# An antibody Fv interface with an ArnR1-like winged helix-turn-helix protein

## The starting interface

The starting design was an antibody Fv modelled against an ArnR1-like winged helix-turn-helix domain-containing protein from a Thermoprotei archaeon. All structures and binding effects described here were computed and would need experimental confirmation.

Target sequence: MRRGRRSKLEIYASILEAIKRERKCRVTRILLYANLSYDRLIKYLTDLEKAGLIEKEKHNRGVYYRVTAKGDEFLKEYQRIVKFIESFGLRL

Starting design: VH: QVQLVQSGAEVKKPGSSVKVSCKASGGTFSNYYVGWVRQAPGQGLEWVGSVDFDDGNTNYARKFQGRVTITADKSSNIAYMELTSLRFEDTAVYYCARYGGGGYYSNSPINLYGMDVWGQGTTVTVSS VL: QSALTQPPSASGSPGQSVTISCTGTYNDDDDDVIVSWYQQHAGKVPKLMIFEDIIRPSGVPDRFSGSKSGNTASLTVSGLQAEDEADYYCSSGRVSSNKDVFGGGTKLTVL

The two are predicted to dock like this:
């Protein structure tokens, strides 16, 4: 049963996937792909940066995000977990 | 809540100078950019320039380059805009505004593009 | 930075949607253009309605929305109300720059 909300794990993965779609990814692009409110997204981006899964390039008027090698590894392991769960006929 | 309080209205003659002040009250300019925007009677908003309040680095619209000086006084939490060689067409309301976000060096991803806190405006009238 | 062009006026009836355009917003390959929108009621100071192309500050009703595609940024006001009658300005600056430019403004009339 899903309560209509994604787990934190699903949200982290969707943010990483959103950032990877763009060579230079601004927060507005992440918002559009990840389907989050701005306040919620900022909190998750902070988590991901602290964990070393993303990094940011600060400029005068904005921030570009990119996924680190650790973030790529995290996303690969997430995808492996999703495939494993689905092999039992379950969904996240 | 932060308020920006500007100096009072000025009446100036052509060829003179005006210096408008903008003080942050209930908050700070530290870690923020401060912008200056003017509006002539019946006209639109026109960007004049900005200052990084921490390092004093300035940027001016090309139209005002050479006539405007924007400064930051960190000790008093006041930004200034001085416009020299005044002309009749400089008659306008001059606004200061603080750009949103936590400043350039903040860990916040909120950027510096929106002016989210505005002063009340200072009317400068240039007449003979 | 390129000049920003807005229509000088727009109008709609209560409950309708109105979109105000702002052209001159092309990104460069390595340096995006960031758009903000301001509302100014007669005799009042401007108010930030949209920043970073699409984001509403806290306290701005969700019937105000921004978008940006190619050379055009847009402000859409849905469910038009009498208090929405005001002047609307776009502004822009590049990610790498501290310089801004304003559009000429659009007077929105609620019929």
């Amino acid at each position: 049963m899903r309560r209509g909300r994604r787990s934190k794990l699903e949200i982290y993965a969707s943010i990483l996937e959103a950032i990877k779609r763009e060579r230079k990814c601004r927060v507005t692009r992440i918002l559009l792909y990840a389907n989050l409110s701005y306040d919620r997204l900022i909190k998750y981006l902070t988590d991901l940066e602290k964990a070393g899964l993303i990094e940011k390039e600060k400029h005068n008027r904005g921030v570009y995000y990119r996924v680190t090698a650790k973030g790529d590894e995290f996303l690969k392991e997430y995808q492996r977990i999703v495939k494993f769960i689905e092999s039992f006929g379950l969904r996240l | 809540q932060v308020q920006l309080v500007q100096s009072g209205a000025e009446v100036k003659k052509p060829g003179s100078s005006v210096k408008v002040s903008c003080k942050a009250s209930g908050g700070t300019f530290s870690n923020y950019y401060v912008g200056w925007v003017r509006q002539a009677p019946g006209q639109g908003l026109e960007w004049v320039g900005s200052v990084d309040f921490d390092d004093g680095n300035t940027n001016y619209a090309r139209k005002f380059q050479g006539r405007v000086t924007i400064t930051a006084d960190k000790s008093s939490n006041i930004a200034y805009m001085e416009l020299t060689s005044l002309r009749f067409e400089d008659t306008a309301v001059y606004y200061c505004a603080r750009y949103g976000g936590g400043g350039y060096y903040s860990n916040s991803p909120i950027n510096l593009y929106g002016m989210d806190v505005w002063g009340q405006g200072t009317t400068v009238t240039v007449s003979s | 930075q390129s000049a920003l062009t807005q229509p000088p006026s727009a109008s709609g009836s209560p409950g309708q949607s109105v979109t105000i355009s702002c052209t001159g917003t092309y990104n460069d390959d390595d340096d995006d253009v960031i758009v903000s929108w301001y509302q100014q009621h007669a005799g009042k100071v401007p108010k930030l309605m949209i920043f970073e192309d699409i984001i509403r500050p806290s306290g701005v009703p969700d019937r105000f929305s921004g978008s940006k595609s190619g050379n055009t940024a847009s402000l859409t006001v849905s469910g038009l109300q009498a208090e929405d009658e005001a002047d609307y300005y776009c502004s822009s600056g590049r990610v790498s720059s501290n310089k801004d430019v304003f559009g000429g403004g659009t007077k929105l009339t609620v019929l």

Binder residues are marked HC (heavy chain) or LC (light chain), and unmarked residues belong to the target. Numbering is sequential along each chain rather than by an antibody scheme.

LC D32, LC E52 and LC D53 formed salt bridges with R26 in one target loop. LC CDR3 and part of HC CDR3 met the stretch from H59 to Y64, where LC D100 paired with R61. Nonpolar side chains from LC CDR2 and HC CDR3 rested on helical residues including T28, L31, Y38 and I42. Each trial made one substitution in the best design so far and was judged against it.

## LC CDR1 and CDR2 around target R26 and T28

In trial 1, the binder carrying LC I54K was predicted to attach less firmly. The isoleucine had lain against T28 and L32, whereas the variant could not be placed reliably. A flexible, charged side chain may have been a poor match for this partly nonpolar helical surface.

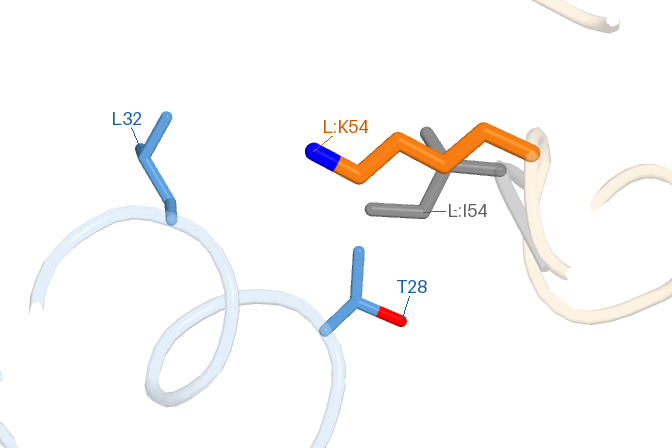
LC I54K beside target T28 and L32, with the old side chain in gray, the new one in orange and target residues in blue. Each close-up shows one of several predicted models, with close polar atoms joined by dashes; the text follows the consensus of the predictions, so the two can differ.

When LC E52L was applied in trial 2, binding was expected to weaken. The glutamate had paired with R26 and touched V27 and T28. No dependable placement emerged for the variant, but leucine cannot form a salt bridge, making the lost charge a likely cause.

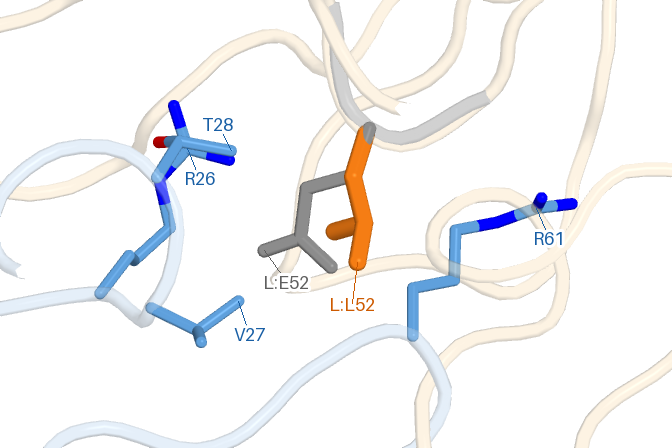
LC E52L laid onto the earlier design's pose, with target R26, V27, T28 and R61.

Trial 3 swapped in LC D30E, and modelled binding ended up much like that of the best design so far. The longer acid kept the salt bridge to R23 and added a backbone hydrogen bond with K24, while LC D32 gained one with Y64. These additions brought no evident benefit, and the substitution was not kept.

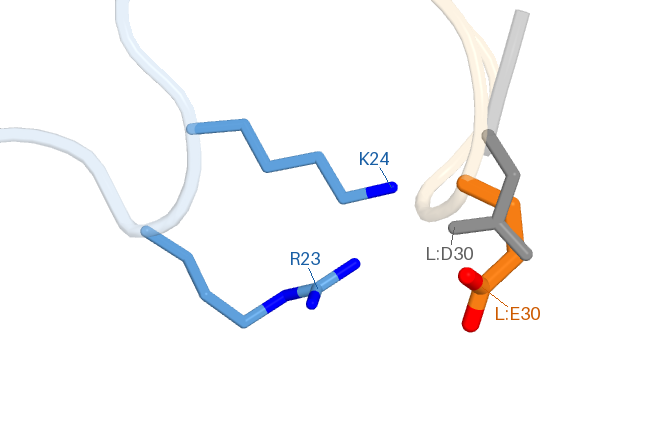
LC D30E with target R23 and K24.

Carrying LC D31Y in trial 4, the binder was predicted to hold the target less firmly. The aspartate had only grazed Y64, and the variant's position was uncertain, so the contacts did not explain the result.

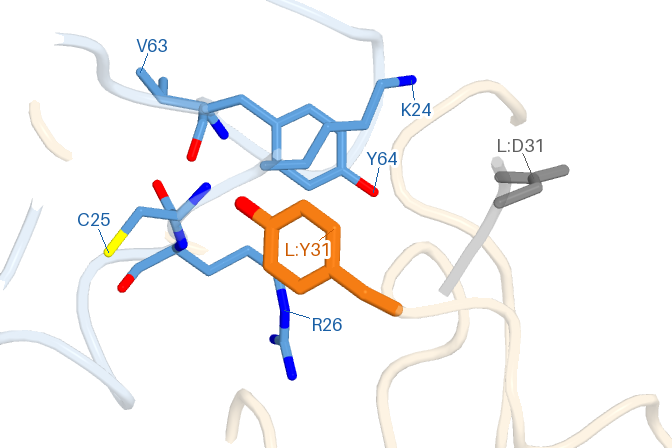
LC D31Y laid onto the earlier design's pose, near target K24, R26 and Y64.

## Light-chain contacts with the target's loops and helices

With LC N98D applied in trial 5, binding was expected to persist largely unchanged. Aspartate lay against N60 as asparagine had and added a backbone hydrogen bond with R61. HC I110 also reached I42 and HC N111 reached V63. The new charge formed no salt bridge, which may be why it offered no advantage.

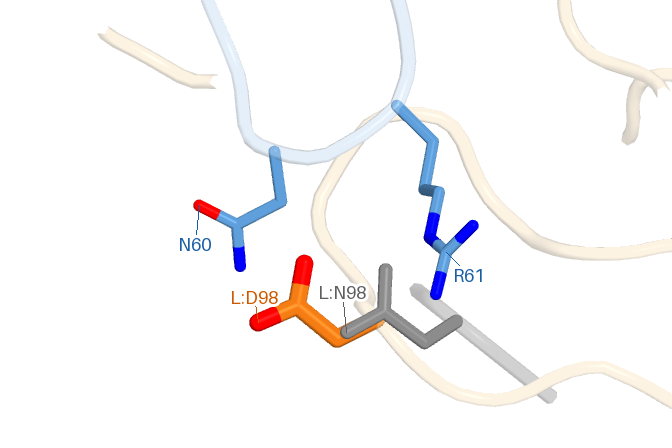
LC N98D with target N60 and R61.

Swapping in LC D32N in trial 6 gave a weaker predicted binder. The aspartate had rested against R26 in a salt bridge, and the variant had no trustworthy pose. Because asparagine is nearly the same size but neutral, the result pointed to charge as the important property.

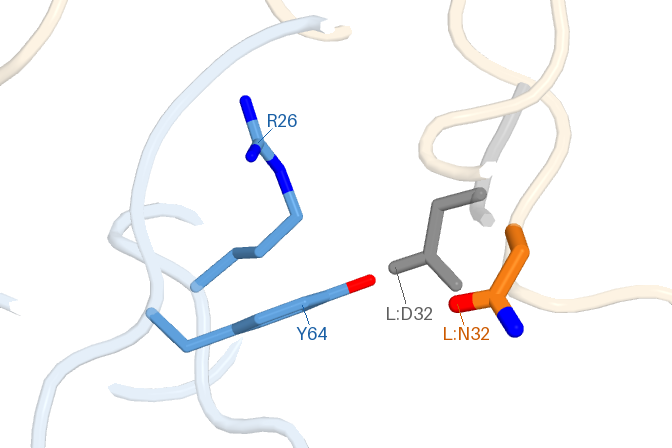
LC D32N with target R26 and Y64.

In trial 7, the binder carrying LC N98R was computed to attach about as firmly as before. Arginine stayed against N60 and added a hydrogen bond to it. Elsewhere, HC Y104 met I42 and LC I55 left T28. Tolerance of either charge suggested that electrostatics mattered little at this position.

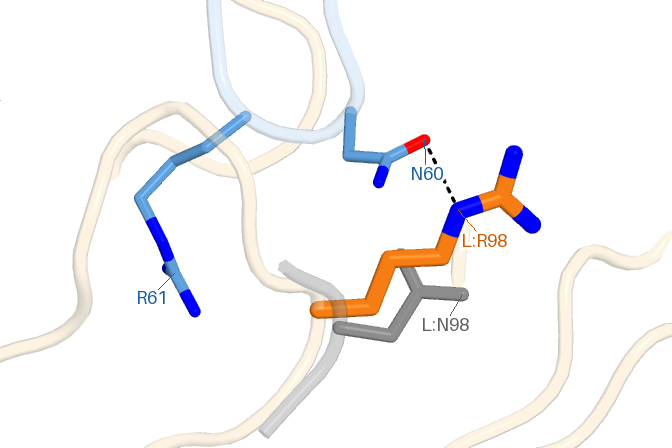
LC N98R with target N60 and R61.

When LC I55V was applied in trial 8, predicted binding held roughly steady. Isoleucine had touched T28, L31 and Y38, but the shorter valine kept only Y38, and LC V95 lost its backbone hydrogen bond with R61. A smaller branched side chain was apparently sufficient here.

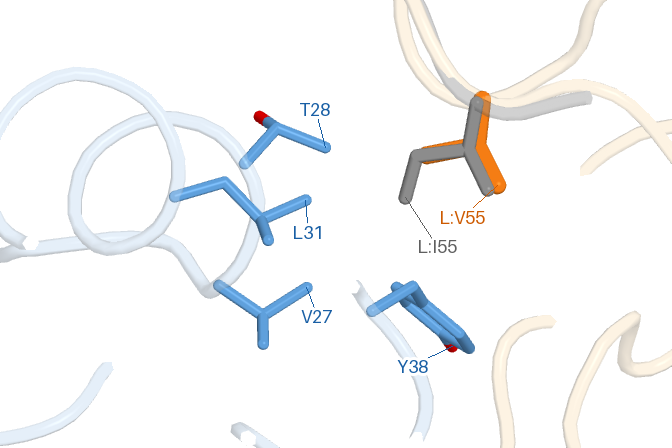
LC I55V with target V27, T28, L31 and Y38.

Trial 9 swapped in LC N98S, leaving modelled binding about level with the best design so far. Serine gave up the packing against N60 and made a backbone hydrogen bond with R61, possibly an even exchange. No substitution had been carried forward to this point.

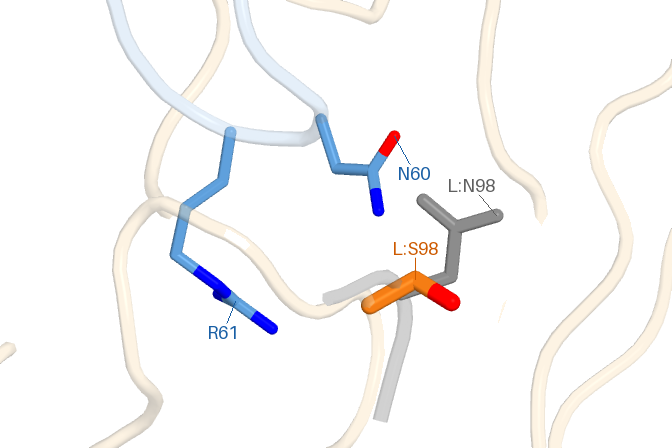
LC N98S with target N60 and R61.

## The CDR3 loops at target R61 and I42

Carrying LC V95I in trial 10, the binder was predicted to attach more firmly. Valine had touched H59 and Y64 and shared a backbone-to-backbone hydrogen bond with R61. Isoleucine kept these, extended its packing to R26, R61 and G62, and added a backbone-to-backbone bond with N60. Its extra carbon probably filled the space beside the loop more fully while preserving the branched shape. The substitution was carried forward.

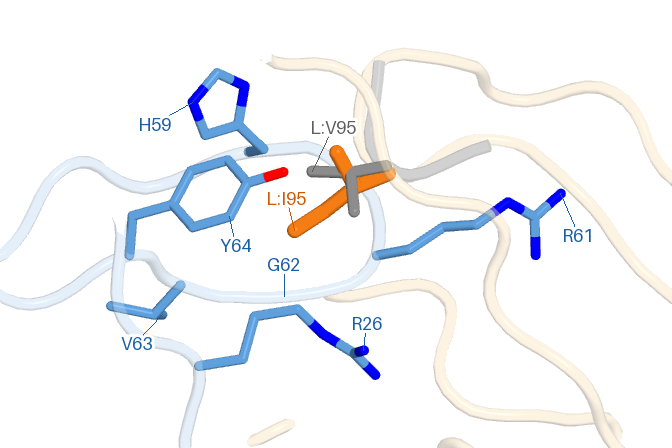
LC V95I among target R26, H59, R61, G62 and Y64.

When LC G93Y was added in trial 11, binding was expected to strengthen. Glycine had scarcely reached R61, whereas tyrosine lay against it and hydrogen-bonded to its backbone. The binder shifted, bringing HC Y33 and HC Y99 onto R61 and HC Y104 onto K58. In exchange, LC I34 and LC R94 lost contacts with R61, and LC I95 left R26. Aromatic rings pack well against arginine, so surrounding R61 with tyrosines plausibly outweighed the losses. This substitution was also kept.

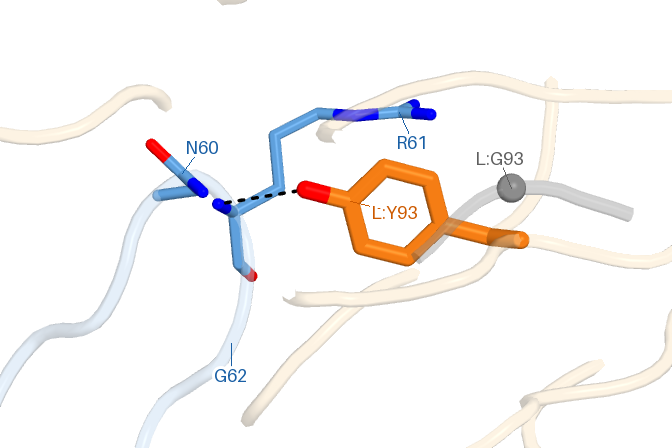
LC G93Y with target N60, R61 and G62.

With HC I110S swapped in for trial 12, computed binding ended up about the same. Isoleucine had rested on I42, while serine only brushed V27, Y38, V63 and Y65. HC P109 gained contact with Y65, and LC D32 stopped packing against R26. The nonpolar contact with I42 seemed dispensable, but the substitution was not adopted.

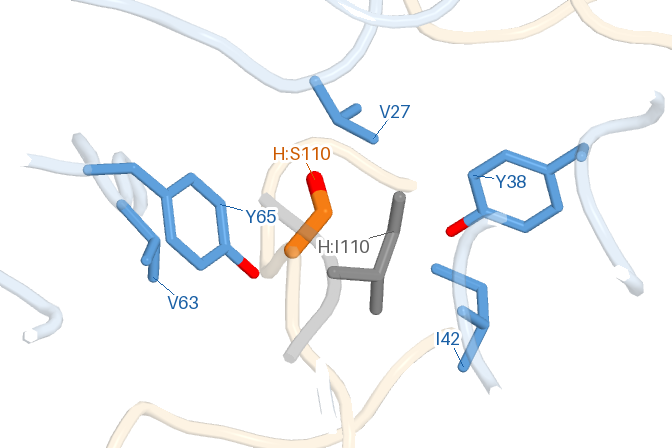
HC I110S with target V27, Y38, I42, V63 and Y65.

## Side chains facing target R26, N60 and R61

In trial 13, the binder carrying LC I34D was predicted to attach less firmly. Aspartate replaced isoleucine's packing against R26 with a salt bridge. However, LC D53 lost its own bridge to R26, LC D32 lost its packing there, and HC Y104 left K58. Another acid in this already acidic cluster may have competed with its neighbours while removing nonpolar support for the arginine.

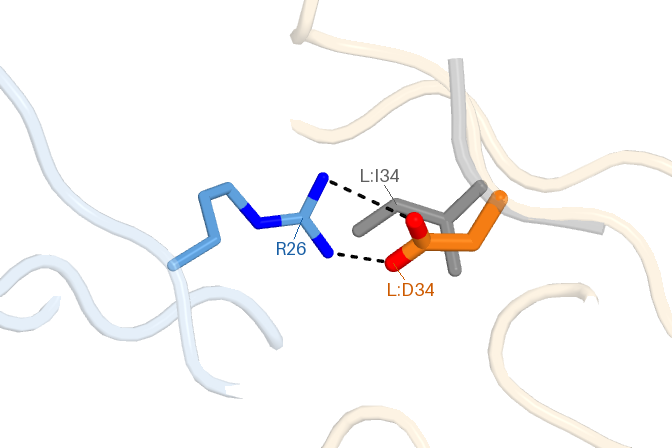
LC I34D with target R26.

When LC N98L was applied in trial 14, modelled binding weakened. Leucine touched N60 as asparagine had, so the local contact did not explain the outcome. Elsewhere, HC Y33 gained packing with N60 and LC E52 with R26, but LC I55 left L31, and LC D32 lost its packing with R26 and its hydrogen bond to Y64. The position may prefer polar residues, although those were tried in an earlier design.

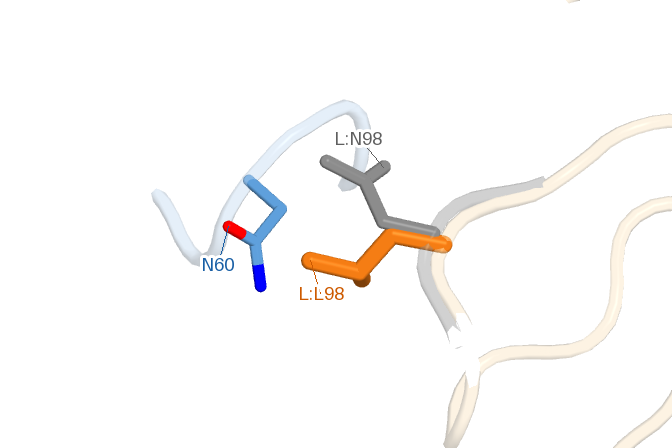
LC N98L beside target N60, with the old binder laid onto the new pose.

Swapping in HC L112Q in trial 15 produced a stronger predicted binder. Glutamine preserved leucine's packing against R61 and added a backbone hydrogen bond with it. HC G102 gained a backbone hydrogen bond with Y38 and HC Y105 reached T46, while HC Y104 and LC D32 lost packing with K58 and R26, respectively. A polar side chain probably suited the charged loop better, though the other HC CDR3 changes may have contributed. The substitution joined the best design so far.

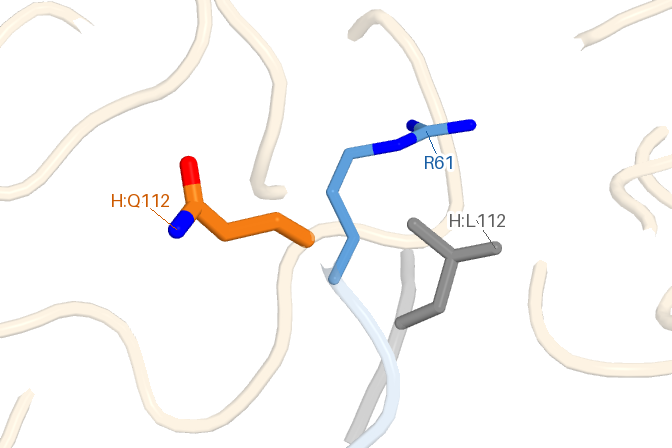
HC L112Q with target R61.

Carrying LC E52Y in trial 16, the binder was predicted to attach far less firmly. Tyrosine kept the contact with T28 but lost the salt bridge to R26. The pose moved, breaking the bridge from LC D32 to R26 and separating HC G102 from Y38 and HC I110 from I42. LC D31 gained a backbone hydrogen bond with R26, but the positive LC K68 also drew close to that arginine. As with leucine at this position, the missing charge was a likely cause, perhaps compounded here by bulk.

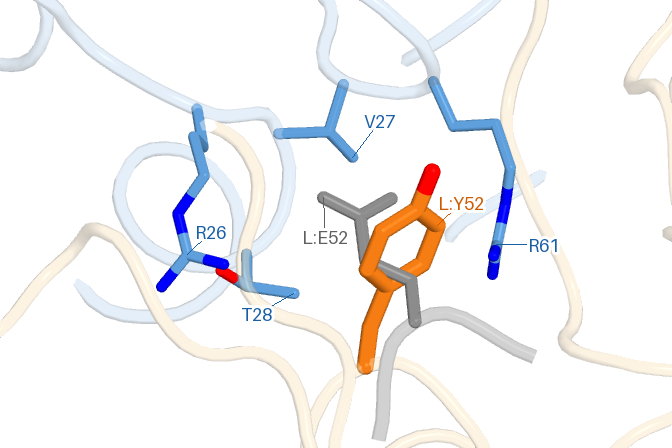
LC E52Y with target R26, V27, T28 and R61.

When LC D32W was applied in trial 17, binding was expected to weaken. Aspartate had formed a salt bridge with R26 and both touched and hydrogen-bonded to Y64. Tryptophan spread across K24, R26 and Y64 but made neither polar interaction. Together with the asparagine result, this suggested that neither similar shape nor broader packing could replace the carboxylate.

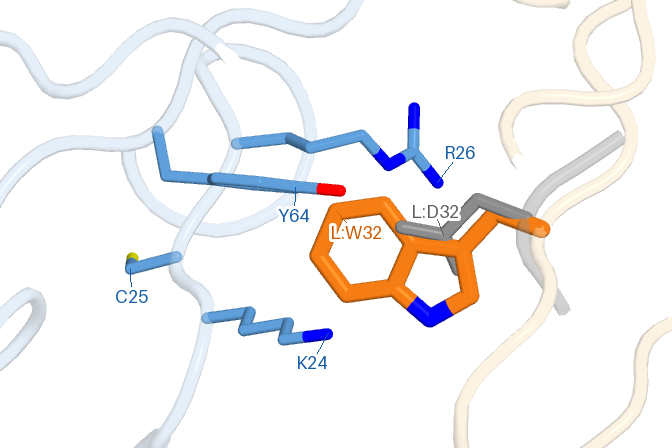
LC D32W with target K24, C25, R26 and Y64.

## The whole interface

The best design overall combined LC V95I + LC G93Y + HC L112Q. It was predicted to bind far better than the starting design, with moderate confidence in the modelled interface.

Final design: VH: QVQLVQSGAEVKKPGSSVKVSCKASGGTFSNYYVGWVRQAPGQGLEWVGSVDFDDGNTNYARKFQGRVTITADKSSNIAYMELTSLRFEDTAVYYCARYGGGGYYSNSPINQYGMDVWGQGTTVTVSS VL: QSALTQPPSASGSPGQSVTISCTGTYNDDDDDVIVSWYQQHAGKVPKLMIFEDIIRPSGVPDRFSGSKSGNTASLTVSGLQAEDEADYYCSSYRISSNKDVFGGGTKLTVL

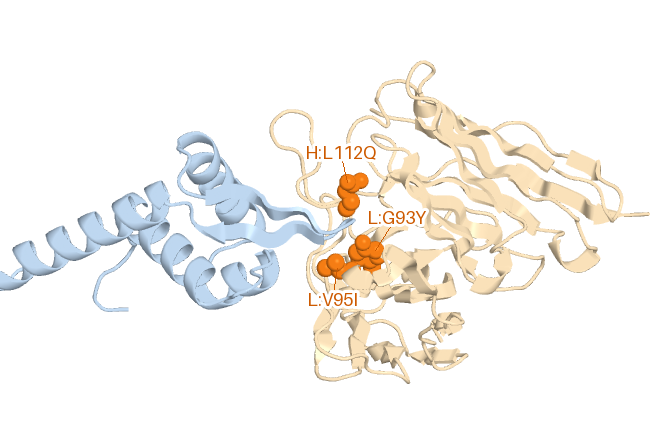
The final complex, with the target in pale blue, the binder in pale orange and the side chains of LC V95I + LC G93Y + HC L112Q as orange spheres.

The predictions favored different surroundings for two target arginines. At R26, they favored acids at LC 32 and LC 52, supported by a nonpolar isoleucine at LC 34. Around R61, where LC D100 already supplied a salt bridge, they favored packing combined with hydrogen bonds involving the backbone: isoleucine at LC 95, tyrosine at LC 93 and glutamine at HC 112. On the helical surface, they preferred isoleucine to lysine at LC 54 and tolerated smaller residues at LC 55 and HC 110, while LC 98 accepted varied polar side chains. They disfavored removing the acids at LC 32 or LC 52, crowding in another at LC 34, and placing tyrosine at LC 31 or leucine at LC 98.